Side-chain replacements in an antibody against a GIY-YIG protein

The target is a GIY-YIG domain-containing protein from Katanobacteria, and the sequence used may be just one domain of it. Its site spans a helix, the loop that follows and an adjoining strand.

Target sequence: MYHVYLLKDDSSKLYLGYSRNLKLAMDQHLHGKIAATRRMNNPFLYYYESYDDEHIAKEREKDLKSYGQSYSDLLKRIQLHIV

The starting binder was an antibody Fv: VH: EVQLQESGPSLVKPSQTLSLTCSVTGDSDYDDRWSWIRKFPGNKLEYMGYIRPSGGTYYHPSLKSRISITRDTSKNQHYLQLSSVTTEDTATYYCANGYDGYWGEGTLVTVSA VL: DIVLTQSPATLSVTPGDSVSLSCRASQSIRFVLHWYQQKSHESPRLLIKYADTLESGIPSRFSGSGSGTDFTLSINSVETEDFGMYFCQQLYRTPHTFGGGTKLEIK

All structures and binding changes here are a computer model's predictions, not observations. Numbering runs sequentially along each chain. Binder residues are marked VH or VL, and unmarked residues belong to the target.

At the start, VL made most of the contacts, reaching L22, K23, M26 and D27 on the helix and F44 and L45 on the strand. VH Y99 lay against L30 and H31, and VH Y50 hydrogen-bonded to N42. Each design was compared with the parent sequence, meaning the best one up to that point.

Design 1. As a result of replacing Y with Q at VL position 92, in CDR-L3, predicted affinity decreased. The tyrosine had rested against F44 and L45 and hydrogen-bonded to the L45 backbone. Glutamine kept that bond and the F44 contact but lost the packing against L45, suggesting that this greasy stretch of strand preferred a broad ring to a slim amide. The parent sequence stayed.

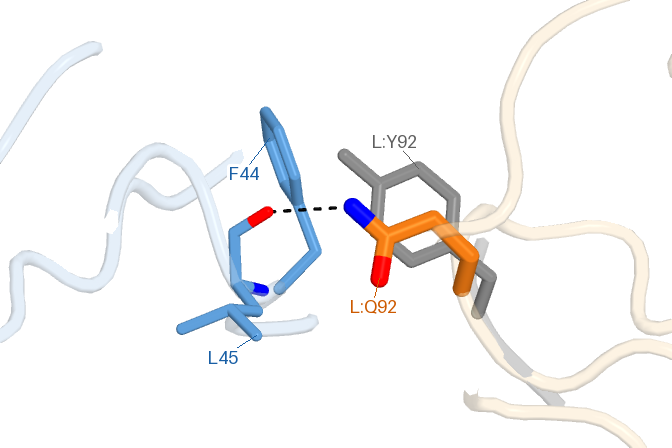
Y to Q at VL position 92 beside F44 and L45, with the old side chain gray, the new one orange and target residues blue. Throughout, dashed lines are the polar contacts of just the one model drawn; the text follows the consensus of the predictions, so the two can differ.

Design 2. Under two replacements, Y to H at VL position 50 and Y to M at VL position 92, modelled binding was far worse. VL Y50, in CDR-L2, had lain against K23 and D27 and hydrogen-bonded to both, while VL Y92 had held the strand. The new complex could not be placed reliably, so its contacts are unknown and neither replacement can be blamed alone. Both were dropped.

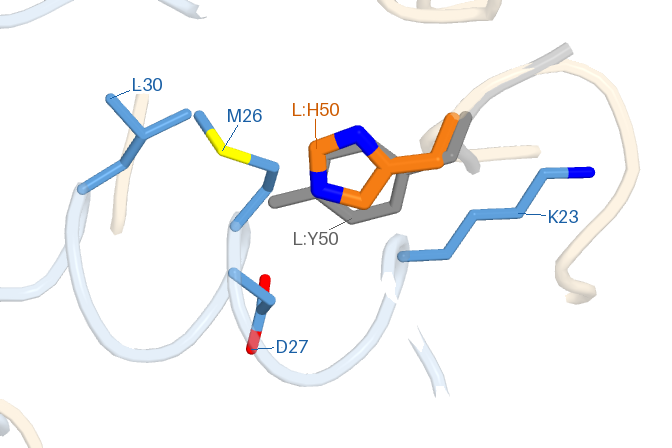
Y to H at VL position 50, shown with K23, M26, D27 and L30.

Design 3. With D changed to E at VH position 100, in CDR-H3, predicted binding stayed about where it was. Neither acid made a lasting contact with the target. Neighboring VH Y99 gained a hydrogen bond to the L30 backbone, but to no evident benefit, and the aspartate remained.

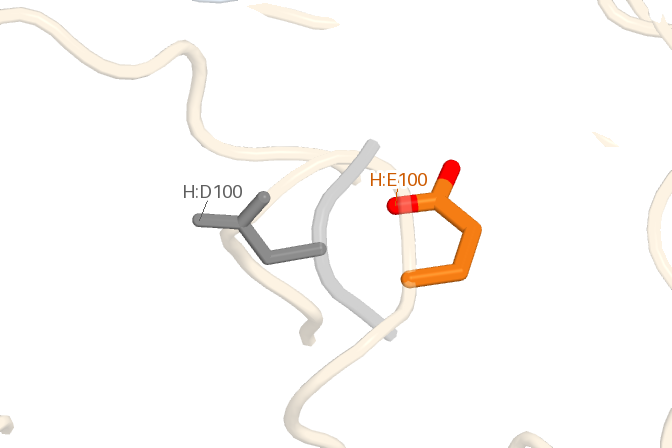
D to E at VH position 100, with the old binder overlaid on the new pose and no target residue near enough to draw.

Design 4. On this prediction, V to F at VL position 32, in CDR-L1, made binding much stronger. Valine had only grazed L30. Phenylalanine reached M26, L30 and L45, a hydrophobic patch formed by the helix and strand together. The larger ring probably buried greasy surface that valine was too short to cover. This became the parent sequence.

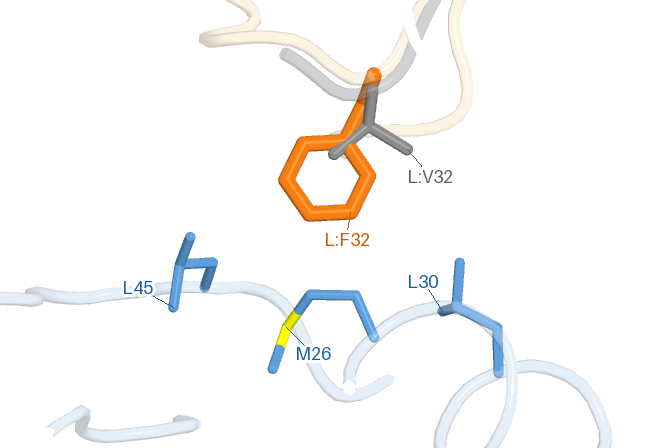
V to F at VL position 32, shown with M26, L30 and L45.

Design 5. When the binder took on R to F at VL position 30 and F to V at VL position 32, the result was a large predicted loss of binding. The new ring at VL 30 touched L45 and Y48, as arginine had, but could not make its hydrogen bonds to the L45 and Y46 backbone. Valine at VL 32 lost hold of the hydrophobic patch. Given design 4, that reversal was a likely contributor, though the two effects were not separated. Neither was kept.

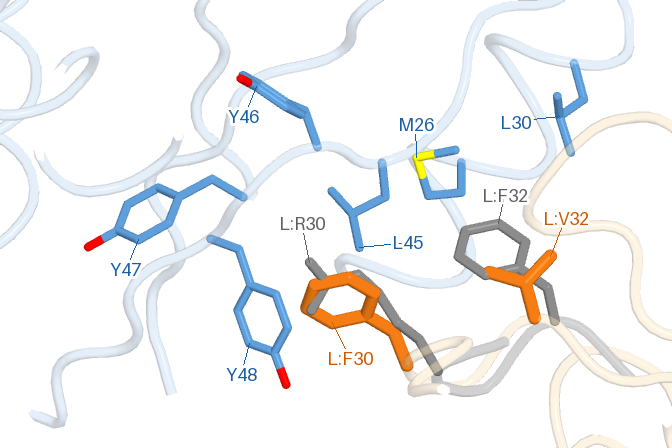
R to F at VL position 30 and F to V at VL position 32, with M26, L30 and target residues L45 through Y48.

Design 6. Compared with the parent sequence, F to Y at VL position 31, in CDR-L1, was predicted to bind far worse. Phenylalanine had nestled among L22, K23, M26 and L45, whereas tyrosine touched only K23. VL R30 also lost its contacts with L45. Burying a hydroxyl without a partner is costly, which may explain why so small an addition disturbed this largely nonpolar pocket. Phenylalanine stayed.

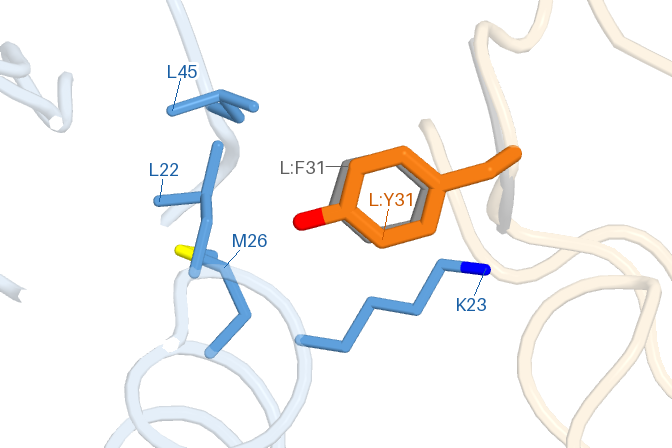
F to Y at VL position 31, shown with L22, K23, M26 and L45.

Design 7. After G was replaced with I at VH position 56, in CDR-H2, computed affinity held about level. Glycine had no stable contact, and isoleucine leaned on R39 in the target loop. Touching a flexible, charged side chain may have buried too little surface to matter. The parent sequence was unchanged.

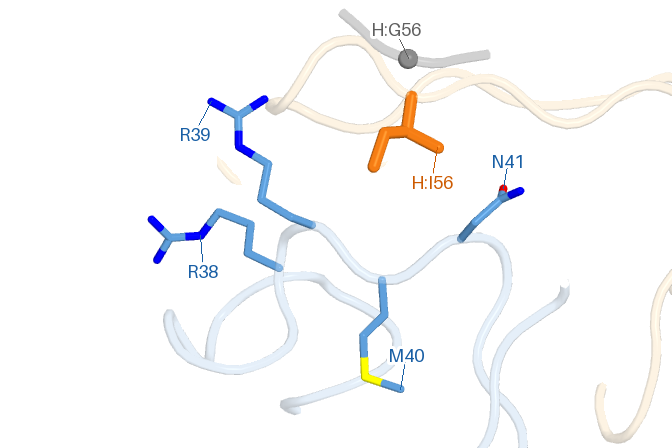
G to I at VH position 56, shown with R38, R39, M40 and N41.

Design 8. Under R to K at VH position 52 and Y to R at VH position 99, predicted binding was worse. At VH 52, in CDR-H2, both residues merely skimmed the loop around R38 to N41. At VH 99, in CDR-H3, arginine kept the packing and backbone hydrogen bond with H31 but lost L30. Giving up a ring beside that leucine may have hurt, although the pairing left the cause uncertain. Both were discarded.

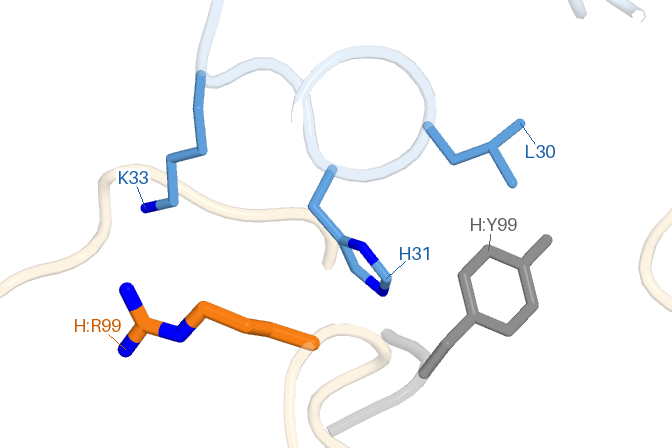
Y to R at VH position 99, shown with L30, H31 and K33.

Design 9. With D to S at VH position 31 and Y to S at VH position 58, modelled binding hardly moved. VH 31, in CDR-H1, went from brushing G32 and K33 to brushing H31. VH 58, in CDR-H2, traded a faint contact with N42 for a hydrogen bond. A bond to an exposed asparagine competes with water, so it may have added little. The pair was not carried forward.

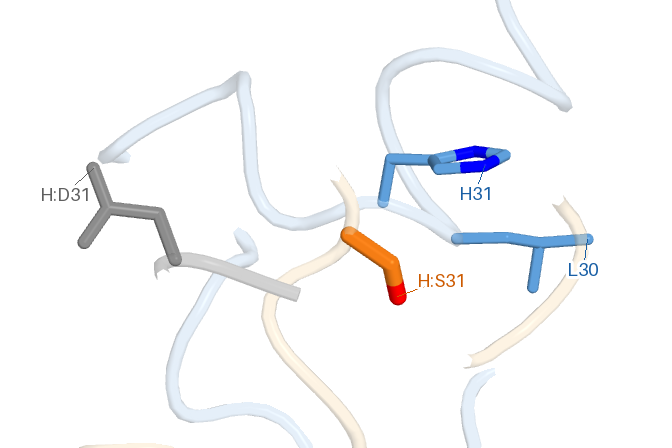
D to S at VH position 31 near L30 and H31, with the old binder overlaid on the new pose.

Design 10. On this prediction, R to N at VH position 52 together with F to V at VL position 32 made binding much weaker. Asparagine retained only a glancing contact with R38, and valine again left M26, L30 and L45 uncovered. VL R30 lost its bond to the L45 backbone, while VH Y58 settled against N42. The missing ring at VL 32 was common to this design and design 5, making it the likelier cause, though VH 52 may have contributed. The parent sequence stood.

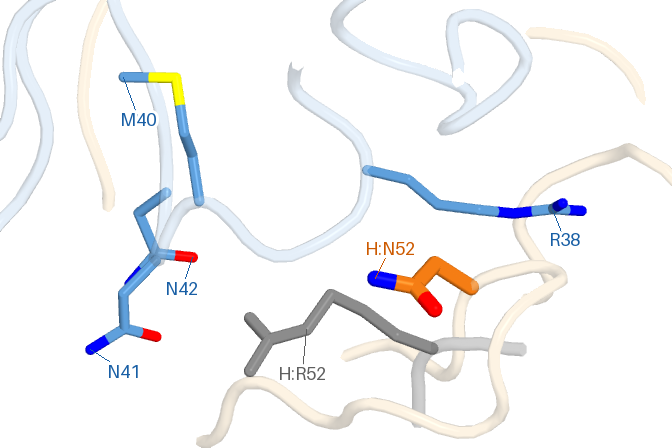
R to N at VH position 52, shown with R38, M40, N41 and N42.

Design 11. When the binder took on G to I at VH position 56 and G to D at VH position 98, predicted binding improved. Isoleucine now lay against both R39 and N41, while the new CDR-H3 aspartate had no lasting target contact. Elsewhere, VH D32 exchanged packing against H31 for a salt bridge with K33, VH R33 met H31, and VH R52 hydrogen-bonded to the H29 backbone. VL R30 lost its bond to L45. Since isoleucine alone had been neutral, the aspartate may have helped indirectly, by itself or in combination, perhaps by reshaping the VH loops. Both entered the parent sequence.

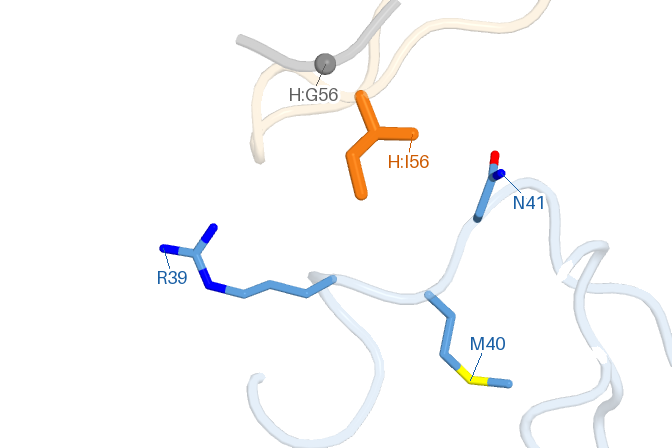
G to I at VH position 56, shown with R39, M40 and N41.

Design 12. Against this new parent sequence, G to N at VH position 101, in CDR-H3, was predicted to bind worse. Neither residue steadily touched the target. Yet the salt bridges from VH D31 to R38 and VH D32 to K33 disappeared, as did the contact of VH R33 with H31. New bonds from VH R52 and VL R30 to the target backbone did not compensate. Glycine may have allowed a loop shape that supported CDR-H1, and it was retained.

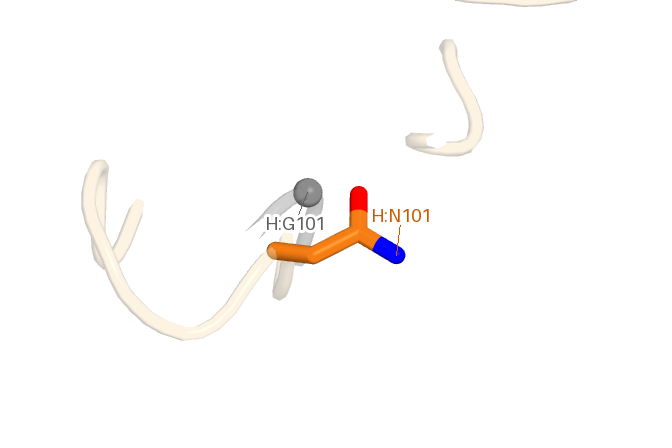
G to N at VH position 101, with no target residue near enough to draw.

Design 13. As a result of Y to W at VH position 99, predicted affinity fell sharply. Tryptophan touched L30 and H31 just as tyrosine had, so its own contacts did not explain the drop. However, the same CDR-H1 contacts with R38, K33 and H31 vanished as in design 12. The bulkier ring may have pushed that loop out of place. Tyrosine stayed.

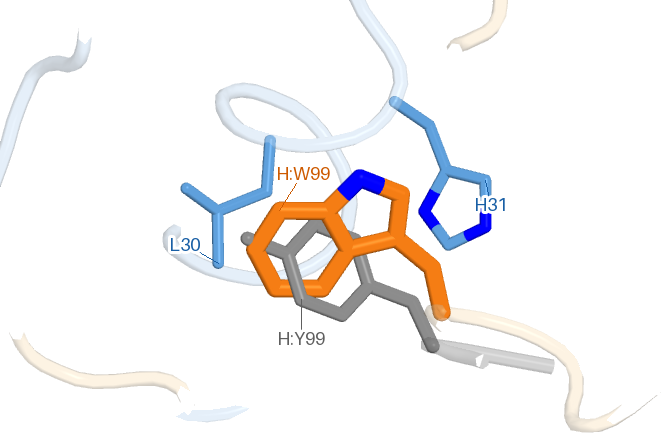
Y to W at VH position 99, shown with L30 and H31.

Design 14. Under Y to K at VH position 99, modelled binding was worse. Lysine lay along D27 and H31 and gave up L30. VH D32 gained packing against H31, but VH D31 lost its salt bridge with R38, and VH R52 lost bonds to the L30 and T37 backbone. Taken with the arginine and tryptophan designs, this suggested that tyrosine covered L30 without crowding its neighbors. Lysine was not adopted.

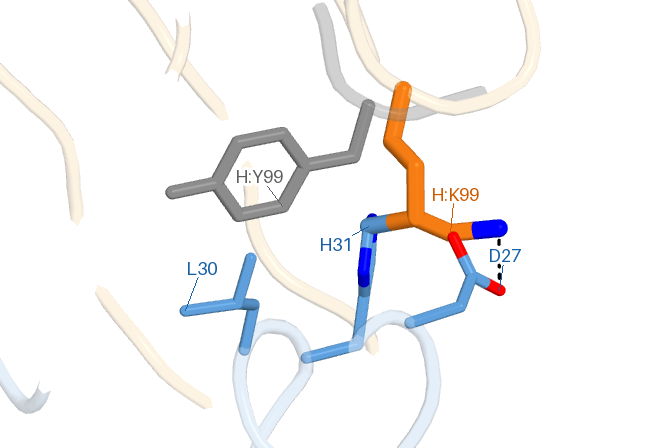
Y to K at VH position 99, shown with D27, L30 and H31.

Design 15. With D changed to S at VH position 32, in CDR-H1, predicted binding went down. Aspartate had hydrogen-bonded to H31 and lain against K33 in a salt bridge. Serine, shorter and uncharged, held neither. The bridge from VH D31 to R38 also went, and VH R52 swapped its bonds to the H29 and T37 backbone for one to R38. The acid appeared to anchor CDR-H1 on this basic loop, and it was kept.

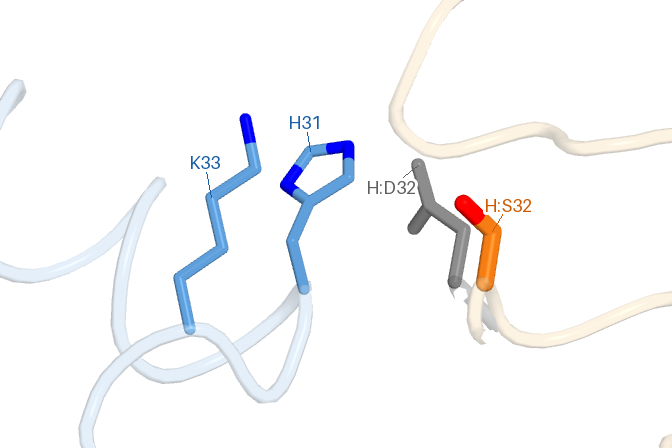
D to S at VH position 32, shown with H31 and K33.

Design 16. On this prediction, R to I at VH position 33 with R to V at VL position 30 made binding stronger. Isoleucine, in CDR-H1, preserved the contact with H31. Valine kept Y48 but gave up L45 and the bond to the Y46 backbone. VL F31 also lost M26 and L45, and VH R52 lost T37, so the contacts did not explain the gain. Removing positive charge near a site rich in lysine and arginine may have helped, but neither replacement was tested alone. Both joined the parent sequence.

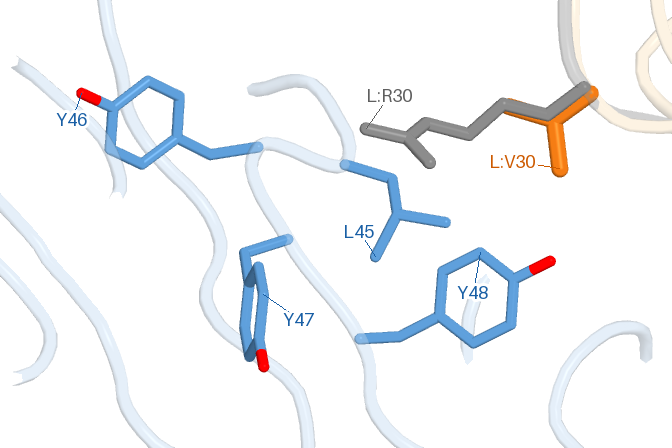
R to V at VL position 30, shown with L45, Y46, Y47 and Y48.

Design 17. When the binder took on D to E at VH position 29, in CDR-H1, there was essentially no predicted change in binding. Aspartate had formed a salt bridge with K33, which glutamate only grazed. That bridge was perhaps dispensable because VH D32 also paired with the lysine. The parent sequence remained.

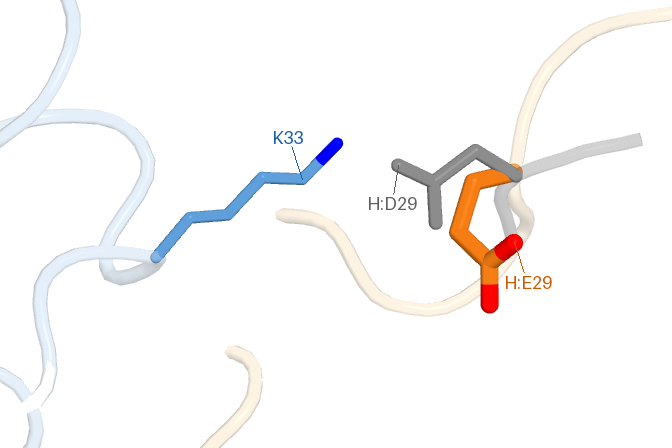
D to E at VH position 29, shown with K33.

Design 18. Relative to the parent sequence, D to I at VH position 29 with V to F at VL position 30 was predicted to bind about equally. Isoleucine lost the K33 salt bridge. Phenylalanine added L45 to the existing Y48 contact, and VL F31 regained M26. The effects may have cancelled, or both may have been small. Neither was kept.

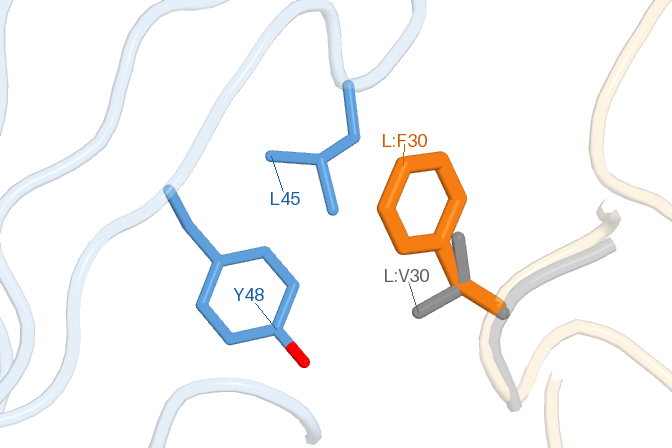
V to F at VL position 30, shown with L45 and Y48.

The best overall was design 16, predicted to bind far better than the start, with a confidently modelled interface. It carried R to I at position 33, G to I at 56 and G to D at 98 in VH, plus R to V at 30 and V to F at 32 in VL.

Final sequence: VH: EVQLQESGPSLVKPSQTLSLTCSVTGDSDYDDIWSWIRKFPGNKLEYMGYIRPSGITYYHPSLKSRISITRDTSKNQHYLQLSSVTTEDTATYYCANDYDGYWGEGTLVTVSA VL: DIVLTQSPATLSVTPGDSVSLSCRASQSIVFFLHWYQQKSHESPRLLIKYADTLESGIPSRFSGSGSGTDFTLSINSVETEDFGMYFCQQLYRTPHTFGGGTKLEIK

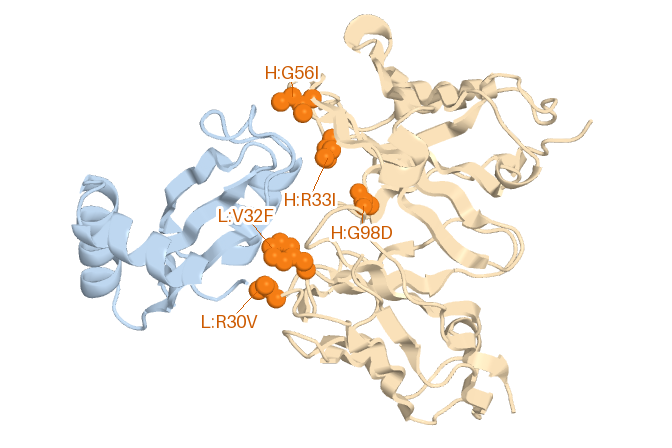
The final complex, with the target pale blue, the binder pale orange and side chains that differ from the start as orange spheres.

For this target, the predictions favored aromatic cover of the hydrophobic surface shared by helix and strand. The clearest case was phenylalanine at VL 32, against M26, L30 and L45. They also favored phenylalanine at VL 31 by L22 and K23, tyrosine at VL 92 over F44 and L45, and tyrosine at VH 99 on L30 and H31. VL Y50 held K23 and D27, though it was never varied alone.

Along the basic loop, the predictions favored an acidic CDR-H1, especially VH D32 facing H31 and K33. VH 29 was more forgiving. Isoleucine at VH 56 with aspartate at VH 98, and isoleucine at VH 33 with valine at VL 30, earned support only as pairs.

The replacements to avoid, on these predictions, were shrinking VL 32, adding a hydroxyl at VL 31, putting glutamine at VL 92, placing a larger ring or a positive charge at VH 99, removing the acid at VH 32, and trading the glycine at VH 101 for asparagine.